# Side-chain changes in a nanobody designed against a CBS domain protein

The target was a CBS domain-containing protein from Actinomycetes, possibly a single domain of a longer chain. The binder was a nanobody (VHH) of 113 residues.

Target sequence: MPLLSARRLARRATLVTPDTPLAEAVRRAHTDHAGALVVVDHDGAPRGLVSEKAVTQTPEHRRPWVTVGDLTRGLEPDLTLPADLRGEALIEALRRAPAPEYLLLEPDGRVYGVLTVSDVDRTFTGI

Starting nanobody: DVQLVESGGGLVQPGGSLRLSCAASESIVKDNTMAWYRQGPGEQRELVAVISLIGLTNYADSVKGRFTISRDNAKNMVYLLMSNLRPEDTAVYYCNRDNQEPWGQGTQVTVSS

In silico complex, binder last:
Amino acid sequence: MPLLSARRLARRATLVTPDTPLAEAVRRAHTDHAGALVVVDHDGAPRGLVSEKAVTQTPEHRRPWVTVGDLTRGLEPDLTLPADLRGEALIEALRRAPAPEYLLLEPDGRVYGVLTVSDVDRTFTGI
Amino acid sequence: DVQLVESGGGLVQPGGSLRLSCAASESIVKDNTMAWYRQGPGEQRELVAVISLIGLTNYADSVKGRFTISRDNAKNMVYLLMSNLRPEDTAVYYCNRDNQEPWGQGTQVTVSS
């Protein structure tokens, strides 16, 4: 419990705008060695997560012509969490609004990364 | 039902390298985020590396720069290339689809002089 930290468990994200071509977004994420793709507006405010299943269902030759905005799951009120959540507070947040993944935000509202429930030890989330 | 078979572990000296392999009994790798976990003696299972459907990766800080996860969707395989191994890397290593049942038996990696 003392070592449970949203920042430590987070996957680093490449940030793209909704009009970014899908092929470019994926290429940038690989170049950045990122673990996730997040869509932000021009000011850096989070818009949503890119659906990787939708990416795989998009044929490679179509990807330069499709934008990440077309493949974005929108933000729900409980999709975001503060990146500095730790220990019991993190567990409580996950229990309050269960979701398979969350956007982690810095205090200024910028995206820190993506937390997936599967990456969190079941001992800490199942209780 | 899905079976996961890890292999490639063994005894290696500090600084050495190993390549772990994970074979799935069903064609599940292409449709799932895949990961390697490890569990040392008396420890909880911890995430080591993850690779998403589109090849995006993330690593535990303790292995970053030394380990590389990869996937071969056509062969339904996941790999972990481990280099510059240290005694603290000693553990049973498991592959898994996003921390879900079922788990394989794992493959033992022992780093000792």
């Amino acid at each position: 419990m003392p070592l449970l930290s949203a920042r430590r468990l987070a996957r680093r994200a490449t940030l793209v705008t909704p009009d970014t071509p899908l092929a470019e977004a994926v290429r940038r994420a690989h170049t950045d060695h990122a673990g996730a793709l997040v869509v932000v507006d021009h000011d850096g405010a989070p818009r949503g997560l890119v659906s990787e299943k939708a990416v795989t269902q998009t044929p490679e030759h179509r990807r330069p012509w499709v934008t990440v905005g077309d493949l974005t799951r929108g933000l729900e009120p409980d999709l975001t969490l503060p990146a500095d959540l730790r220990g019991e507070a993190l567990i409580e947040a996950l229990r309050r609004a269960p979701a398979p993944e969350y956007l982690l935000l810095e205090p200024d509202g910028r995206v820190y990364g993506v937390l997936t429930v599967s990456d969190v030890d079941r001992t800490f989330t199942g209780i | 039902d899905v079976q996961l078979v890890e292999s490639g572990g063994g005894l290696v000296q500090p600084g050495g390298s190993l390549r772990l392999s994970c074979a799935a009994s069903e064609s599940i790798v292409k449709d799932n985020t895949m990961a390697w976990y490890r569990q040392g003696p008396g420890e909880q299972r911890e995430l080591v590396a993850v690779i998403s459907l589109i090849g995006l990766t993330n690593y535990a800080d303790s292995v970053k720069g030394r380990f590389t996860i990869s996937r071969d969707n056509a062969k339904n395989m996941v790999y972990l290339l481990m280099s510059n191994l240290r005694p603290e890397d000693t553990a049973v290593y498991y592959c898994n689809r996003d921390n879900q049942e079922p788990w394989g038996q794992g493959t033992q990696v022992t780093v000792s002089s």

The site on the target combined helical residues, including H30, E52, K53, S118, D119 and R122, with strand residues such as R11 and A36 and loop residues such as A34 and G35. Numbering is sequential along each chain and follows no antibody scheme.

All structures and binding effects described here were computed, and none was measured. Each mutant was made from the best design up to that point, called the parent, and compared with it.

## S52H+D98T

Next to the parent, the S52H+D98T mutant was predicted to bind the target worse. Binder S52 in CDR2 had hydrogen-bonded to target E52, and binder D98 in CDR3 to target S118. The mutant could not be placed reliably, perhaps because histidine was too bulky or threonine too short to preserve these bonds.

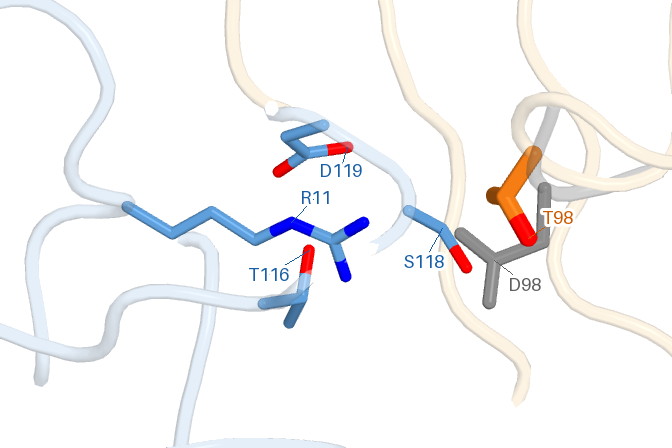
Close-up of D98T laid onto the parent's pose, with the old side chain gray, the new one orange and target R11, T116, S118 and D119 blue. The close-ups each come from a single predicted structure, whose polar contacts are dashed; the text counts only contacts that most of the models share.

## L53Y+N99Q

With L53Y+N99Q, the binder appeared in the model to bind less tightly. Its L53 had rested against target E52 and T56 and bonded to E52 through the backbone, whereas its N99 only grazed target R122. No dependable pose emerged, and the more engaged leucine seemed the likelier loss.

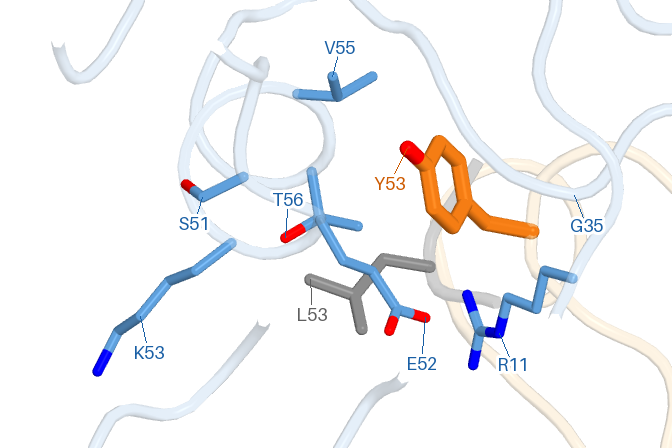
Close-up of L53Y with target E52, K53, V55 and T56.

## S52Q+N58L

S52Q+N58L was expected to weaken the complex. The changes lengthened the binder side chain bonded to target E52 and put a hydrocarbon where the binder's N58 had met target R11. The binding mode became uncertain, and either change could have been responsible.

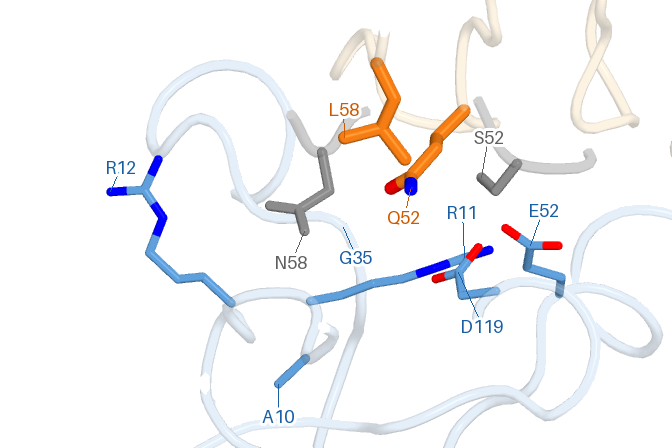
Close-up of S52Q+N58L with target R11, G35 and E52.

## D31W+L53M+L56P

Compared with the parent, D31W+L53M+L56P had poorer predicted binding. Binder D31 in CDR1 had only brushed target K53, but binder L56 had lain across target A29, H30, G35 and A36. Proline shortens that reach and constrains the backbone, which, alongside the loss of binder L53, may explain why no clear pose was found.

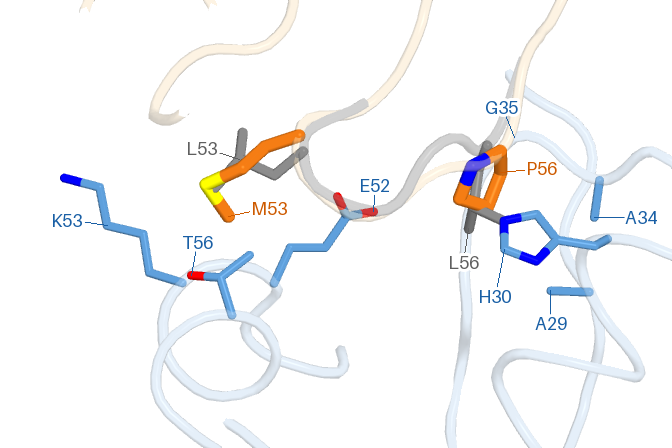
Close-up of L56P and L53M on the parent's pose, with target A29, H30, G35 and E52.

## T33E+V50W+N58E

With T33E+V50W+N58E, the modelled binding was looser. All three binder positions had bordered target R11, with T33 hardly reaching it. Glutamates might be thought to suit an arginine, yet the mutant had no trustworthy pose, possibly because the larger side chains crowded it.

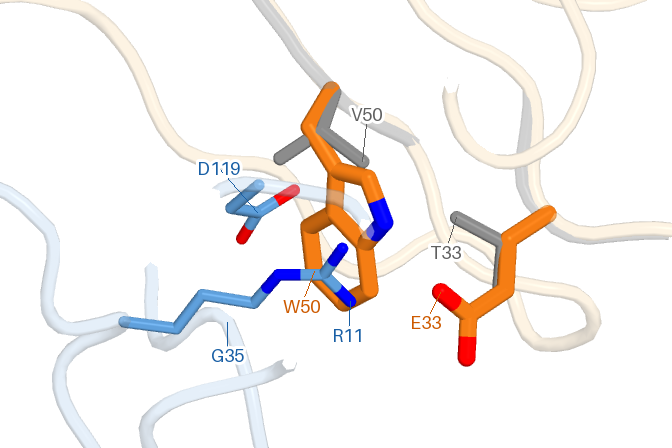
Close-up of T33E and V50W on the parent's pose, with target R11, G35 and D119.

## G55D+T57I+E101D

G55D+T57I+E101D was expected to strengthen the complex, and this mutant became the parent. Binder position 55 skimmed target H30 both before and after, and position 101 had no steady partner in either form. Binder T57 had made a backbone-to-backbone hydrogen bond with target A34, whereas I57 only brushed A34 and G35. These contacts did not explain the gain.

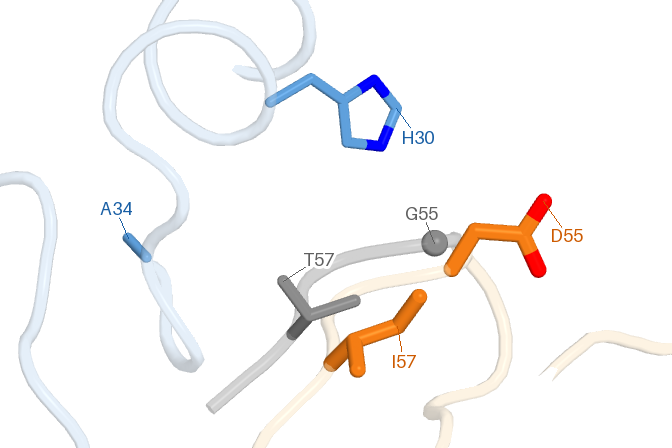
Close-up of T57I and G55D with target H30 and A34.

## L53Q+L56M

Next to the new parent, L53Q+L56M was predicted to bind far worse. Binder L53 had been lying against target E52 and K53, and binder L56 against target G35 and A36. A polar amide and a flexible thioether gave no reliable pose, suggesting that leucine's compact, nonpolar shape mattered at one or both positions.

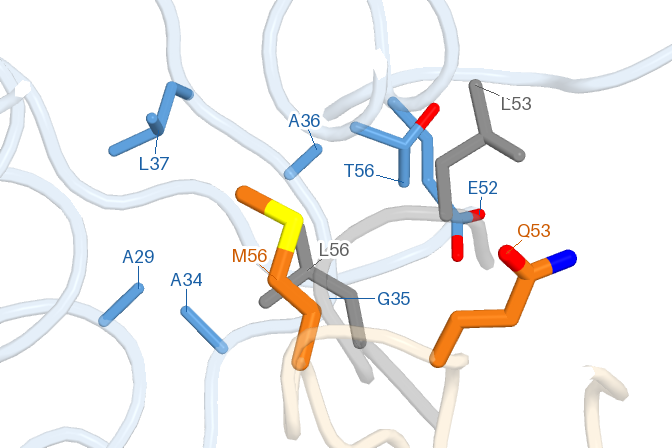
Close-up of L56M and L53Q with target G35, A36 and E52.

## S52N+L53I

With S52N+L53I, the binder was computed to bind less tightly. Both original residues had hydrogen-bonded to target E52. Asparagine can still donate a bond and isoleucine is still nonpolar, but the pose became doubtful, so this spot probably depended on geometry as well as chemical class.

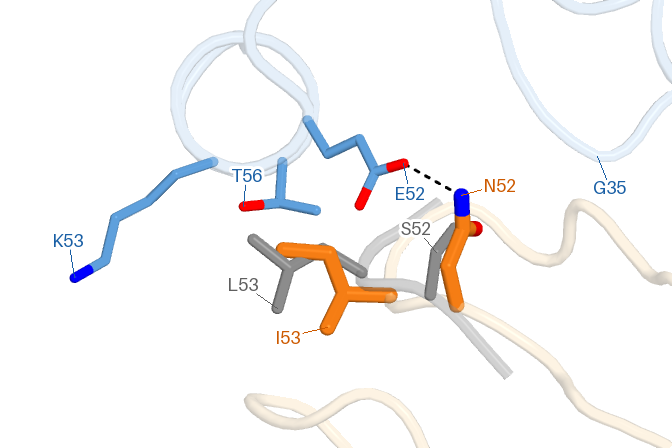
Close-up of S52N+L53I with target E52, K53 and T56.

## V50R+L56V+N58Q

V50R+L56V+N58Q was expected to weaken the complex greatly. Binder V50 had sat lightly against target R11 and D119, and binder N58 against R11. An arginine there risked charge repulsion, while valine at binder position 56 may have fallen short of target G35 and A36. Without a credible pose, these explanations remained tentative.

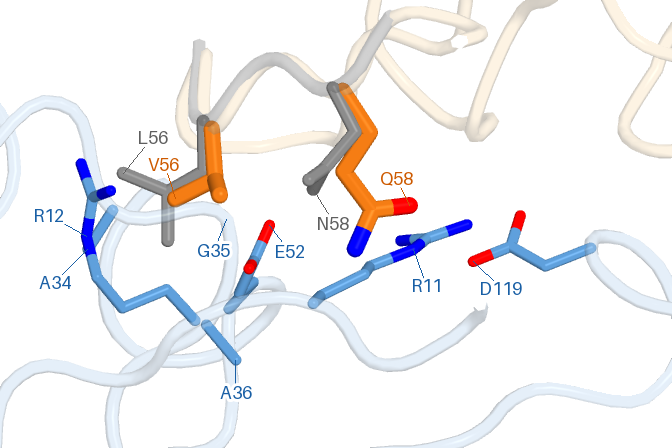
Close-up of L56V and N58Q on the parent's pose, with target R11, G35 and A36.

## L53T+I54K+I57S

Against the parent, L53T+I54K+I57S showed much poorer predicted binding and no settled pose. Binder I54 had contacted target E52 and V55, with backbone hydrogen bonds to target H30 and E52. Making it and binder residues 53 and 57 polar or charged probably stripped CDR2 of useful nonpolar surface.

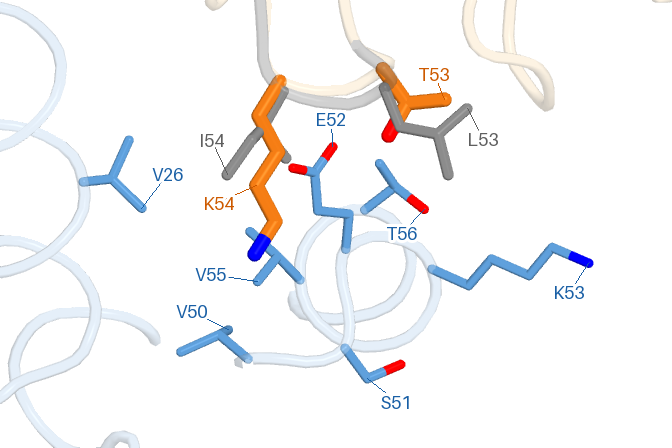
Close-up of I54K and L53T on the parent's pose, with target V26, E52, K53 and V55.

## D31T+S52N+L56I

With D31T+S52N+L56I, the modelled binding was much looser and the arrangement unresolved. Binder D31 had lacked a lasting contact, which pointed toward the other changes. Asparagine again replaced the serine bonded to target E52, and isoleucine, which branches nearer the backbone than leucine, may have fitted poorly over target G35 and A36.

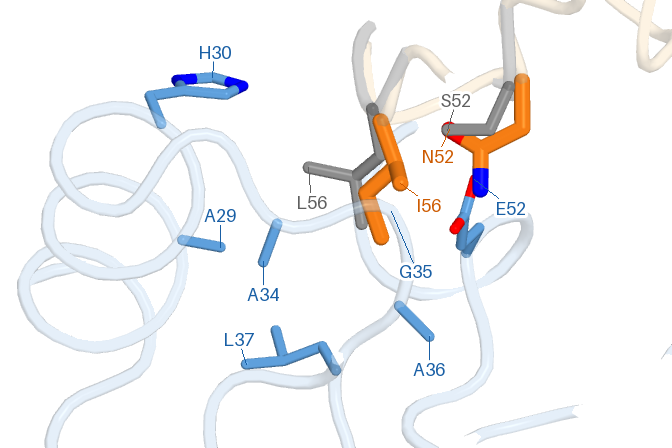
Close-up of L56I and S52N on the parent's pose, with target G35, A36 and E52.

## L53Q+L56Y+D98W

L53Q+L56Y+D98W was expected to weaken the complex severely. It removed both CDR2 leucines that lay on the target, together with the binder carboxylate bonded to target S118. No convincing pose remained, and with both loops altered the cause could not be localized.

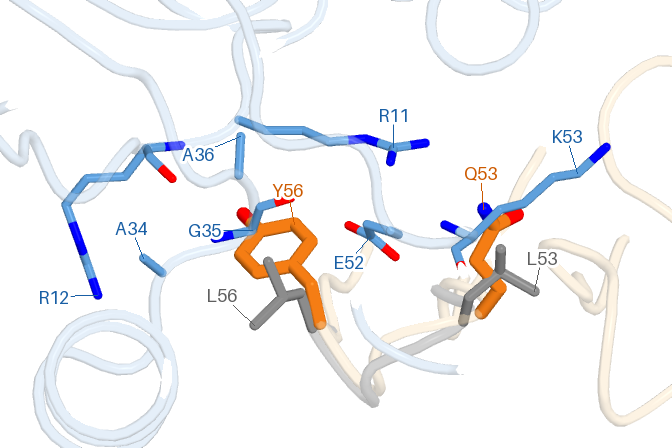
Close-up of L56Y and L53Q on the parent's pose, with target G35, A36, E52 and K53.

## L56W+N99Y

Relative to the parent, L56W+N99Y was predicted to bind far worse, with no dependable placement. Binder N99 had made no steady contact, so the likelier problem was a tryptophan too large for the leucine's place over target G35 and A36. A clash from the tyrosine could not be excluded.

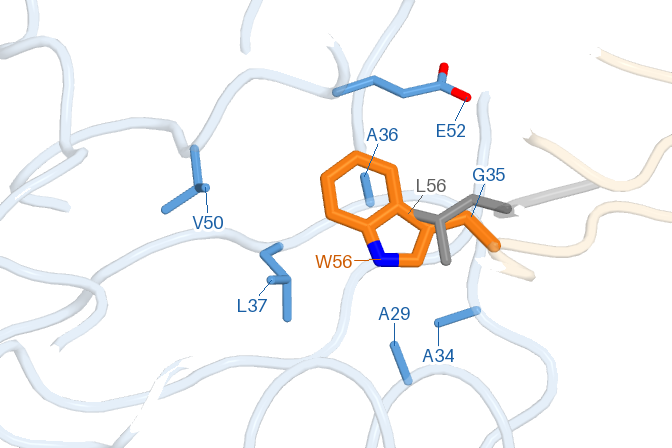
Close-up of L56W with target A29, G35, A36 and L37.

## D55N+N58S

With D55N+N58S, the binder appeared in the model to bind more tightly, and both changes were carried forward. Binder N55 grazed target H30 as the aspartate had, while the smaller S58 eased off target R11 and lightly touched G35. Elsewhere, binder N99 settled against target S118 and hydrogen-bonded to its backbone, although binder D98 came near the like-charged target D119. A small shift that engaged CDR3 may have underlain the gain.

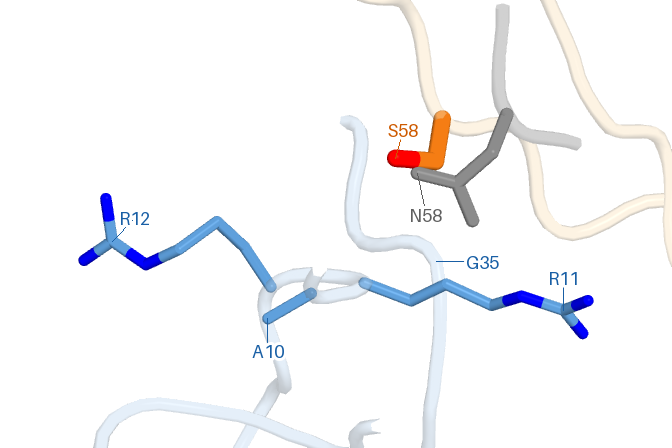
Close-up of N58S with target A10, R11, R12 and G35.

## L53Y+N55Q+L56T

L53Y+N55Q+L56T was expected to weaken the complex markedly. Binder N55 had been peripheral, but L53 had lain on target E52 and K53, and L56 had spanned target A29, H30, G35 and A36. The lack of a clear pose matched every earlier replacement of either leucine.

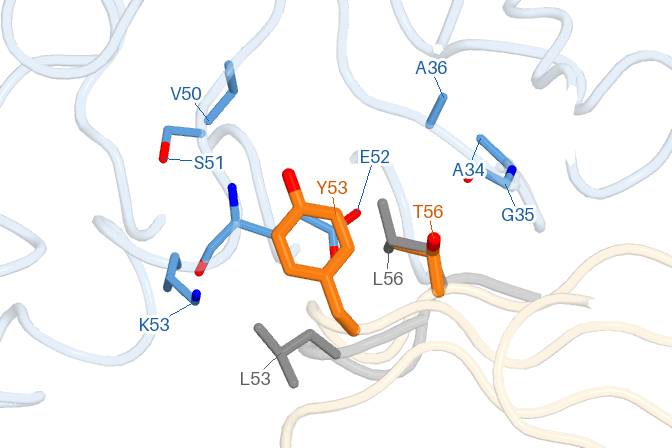
Close-up of L56T and L53Y on the parent's pose, with target G35, A36, E52 and K53.

## S52K+D101W

Next to the parent, S52K+D101W had far poorer predicted binding and could not be positioned with confidence. Lysine complements the charge of target E52 but may have been too long for the serine's place. In this parent, binder D101 had also formed a salt bridge with target R122, which tryptophan cannot do.

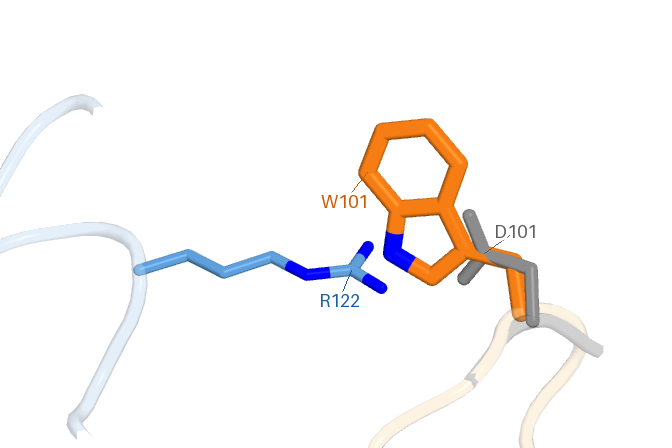
Close-up of D101W on the parent's pose, with target R122.

## I57T+D98R

With I57T+D98R, the computed binding was much weaker and the pose uncertain. Binder I57 had been bonded to target A34 backbone to backbone, as threonine was in the starting design. Binder D98, though close to target D119, had formed a salt bridge with target R11. Reversing its charge plausibly turned that attraction into repulsion.

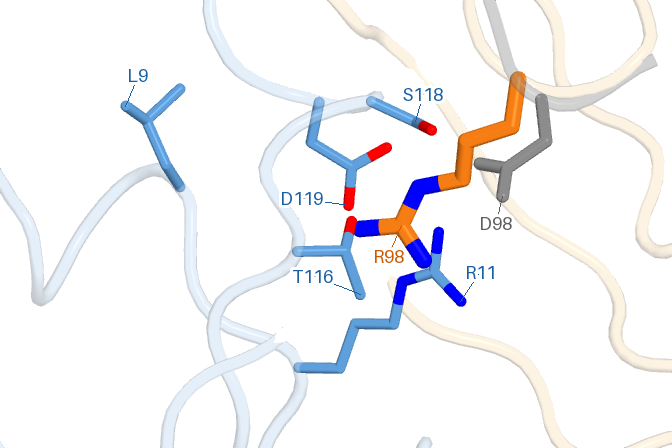
Close-up of D98R on the parent's pose, with target R11, S118 and D119.

## V50P+D98E

V50P+D98E was expected to strengthen the complex greatly, and both changes were kept. Binder P50 rested on target R11 as the valine had. Binder E98 retained the salt bridge with R11, added a hydrogen bond to target S118 and no longer sat close to target D119. Glutamate's extra methylene may have placed the charge better, although its contribution was not separated from the proline's.

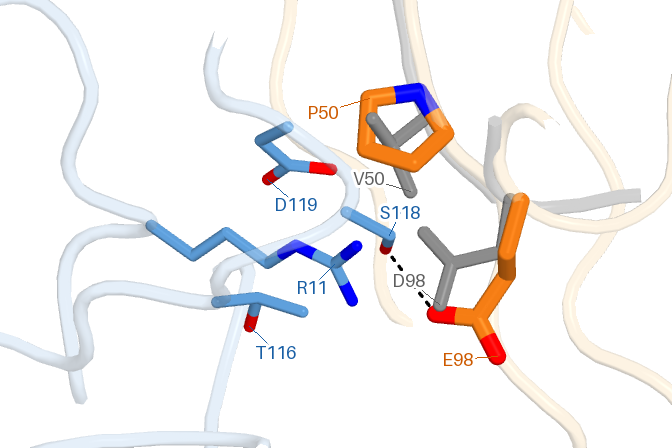
Close-up of V50P+D98E with target R11, T116, S118 and D119.

## The final design

This last mutant was the best overall, with a confidently modelled interface and far better predicted binding than the starting nanobody. It carried V50P+G55N+T57I+N58S+D98E+E101D.

Final sequence: DVQLVESGGGLVQPGGSLRLSCAASESIVKDNTMAWYRQGPGEQRELVAPISLINLISYADSVKGRFTISRDNAKNMVYLLMSNLRPEDTAVYYCNRENQDPWGQGTQVTVSS

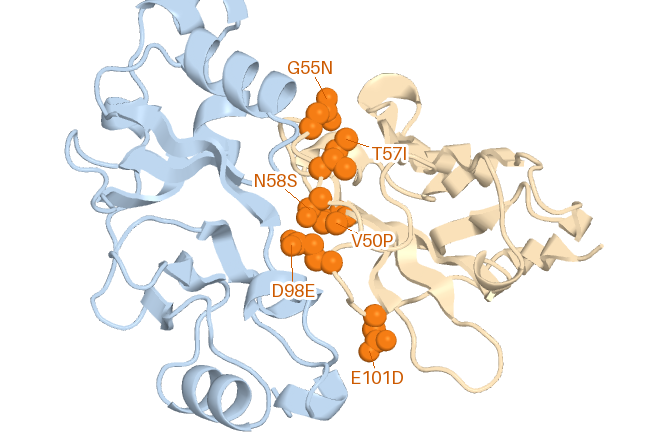
The whole final complex, with the target pale blue, the binder pale orange and the side chains that differ from the start as orange spheres.

## What the target wants from a binder

The predictions favored a conserved CDR2 core. On the binder, this meant a small hydrogen-bonding serine at 52 facing target E52, leucine at 53 against target E52 and K53, isoleucine at 54 against target V55, and leucine at 56 over target A29, G35 and A36. Backbone hydrogen bonds from binder residues 53, 54 and 57 tied the loop to target E52, H30 and A34.

Around target R11, they favored compact side chains, proline at binder position 50 and serine at 58, together with an acid at 98, where glutamate also reached target S118. Binder N99 against target S118 and framework L47 against target D119 completed the interface.

The predictions argued against enlarging binder residue 52, replacing either CDR2 leucine even with a similar residue, making 54 charged, crowding target R11 or removing the negative charge at binder position 98. Because every mutant combined changes, these preferences remain inferences from recurring patterns, and the one at position 54 rests on a single mutant.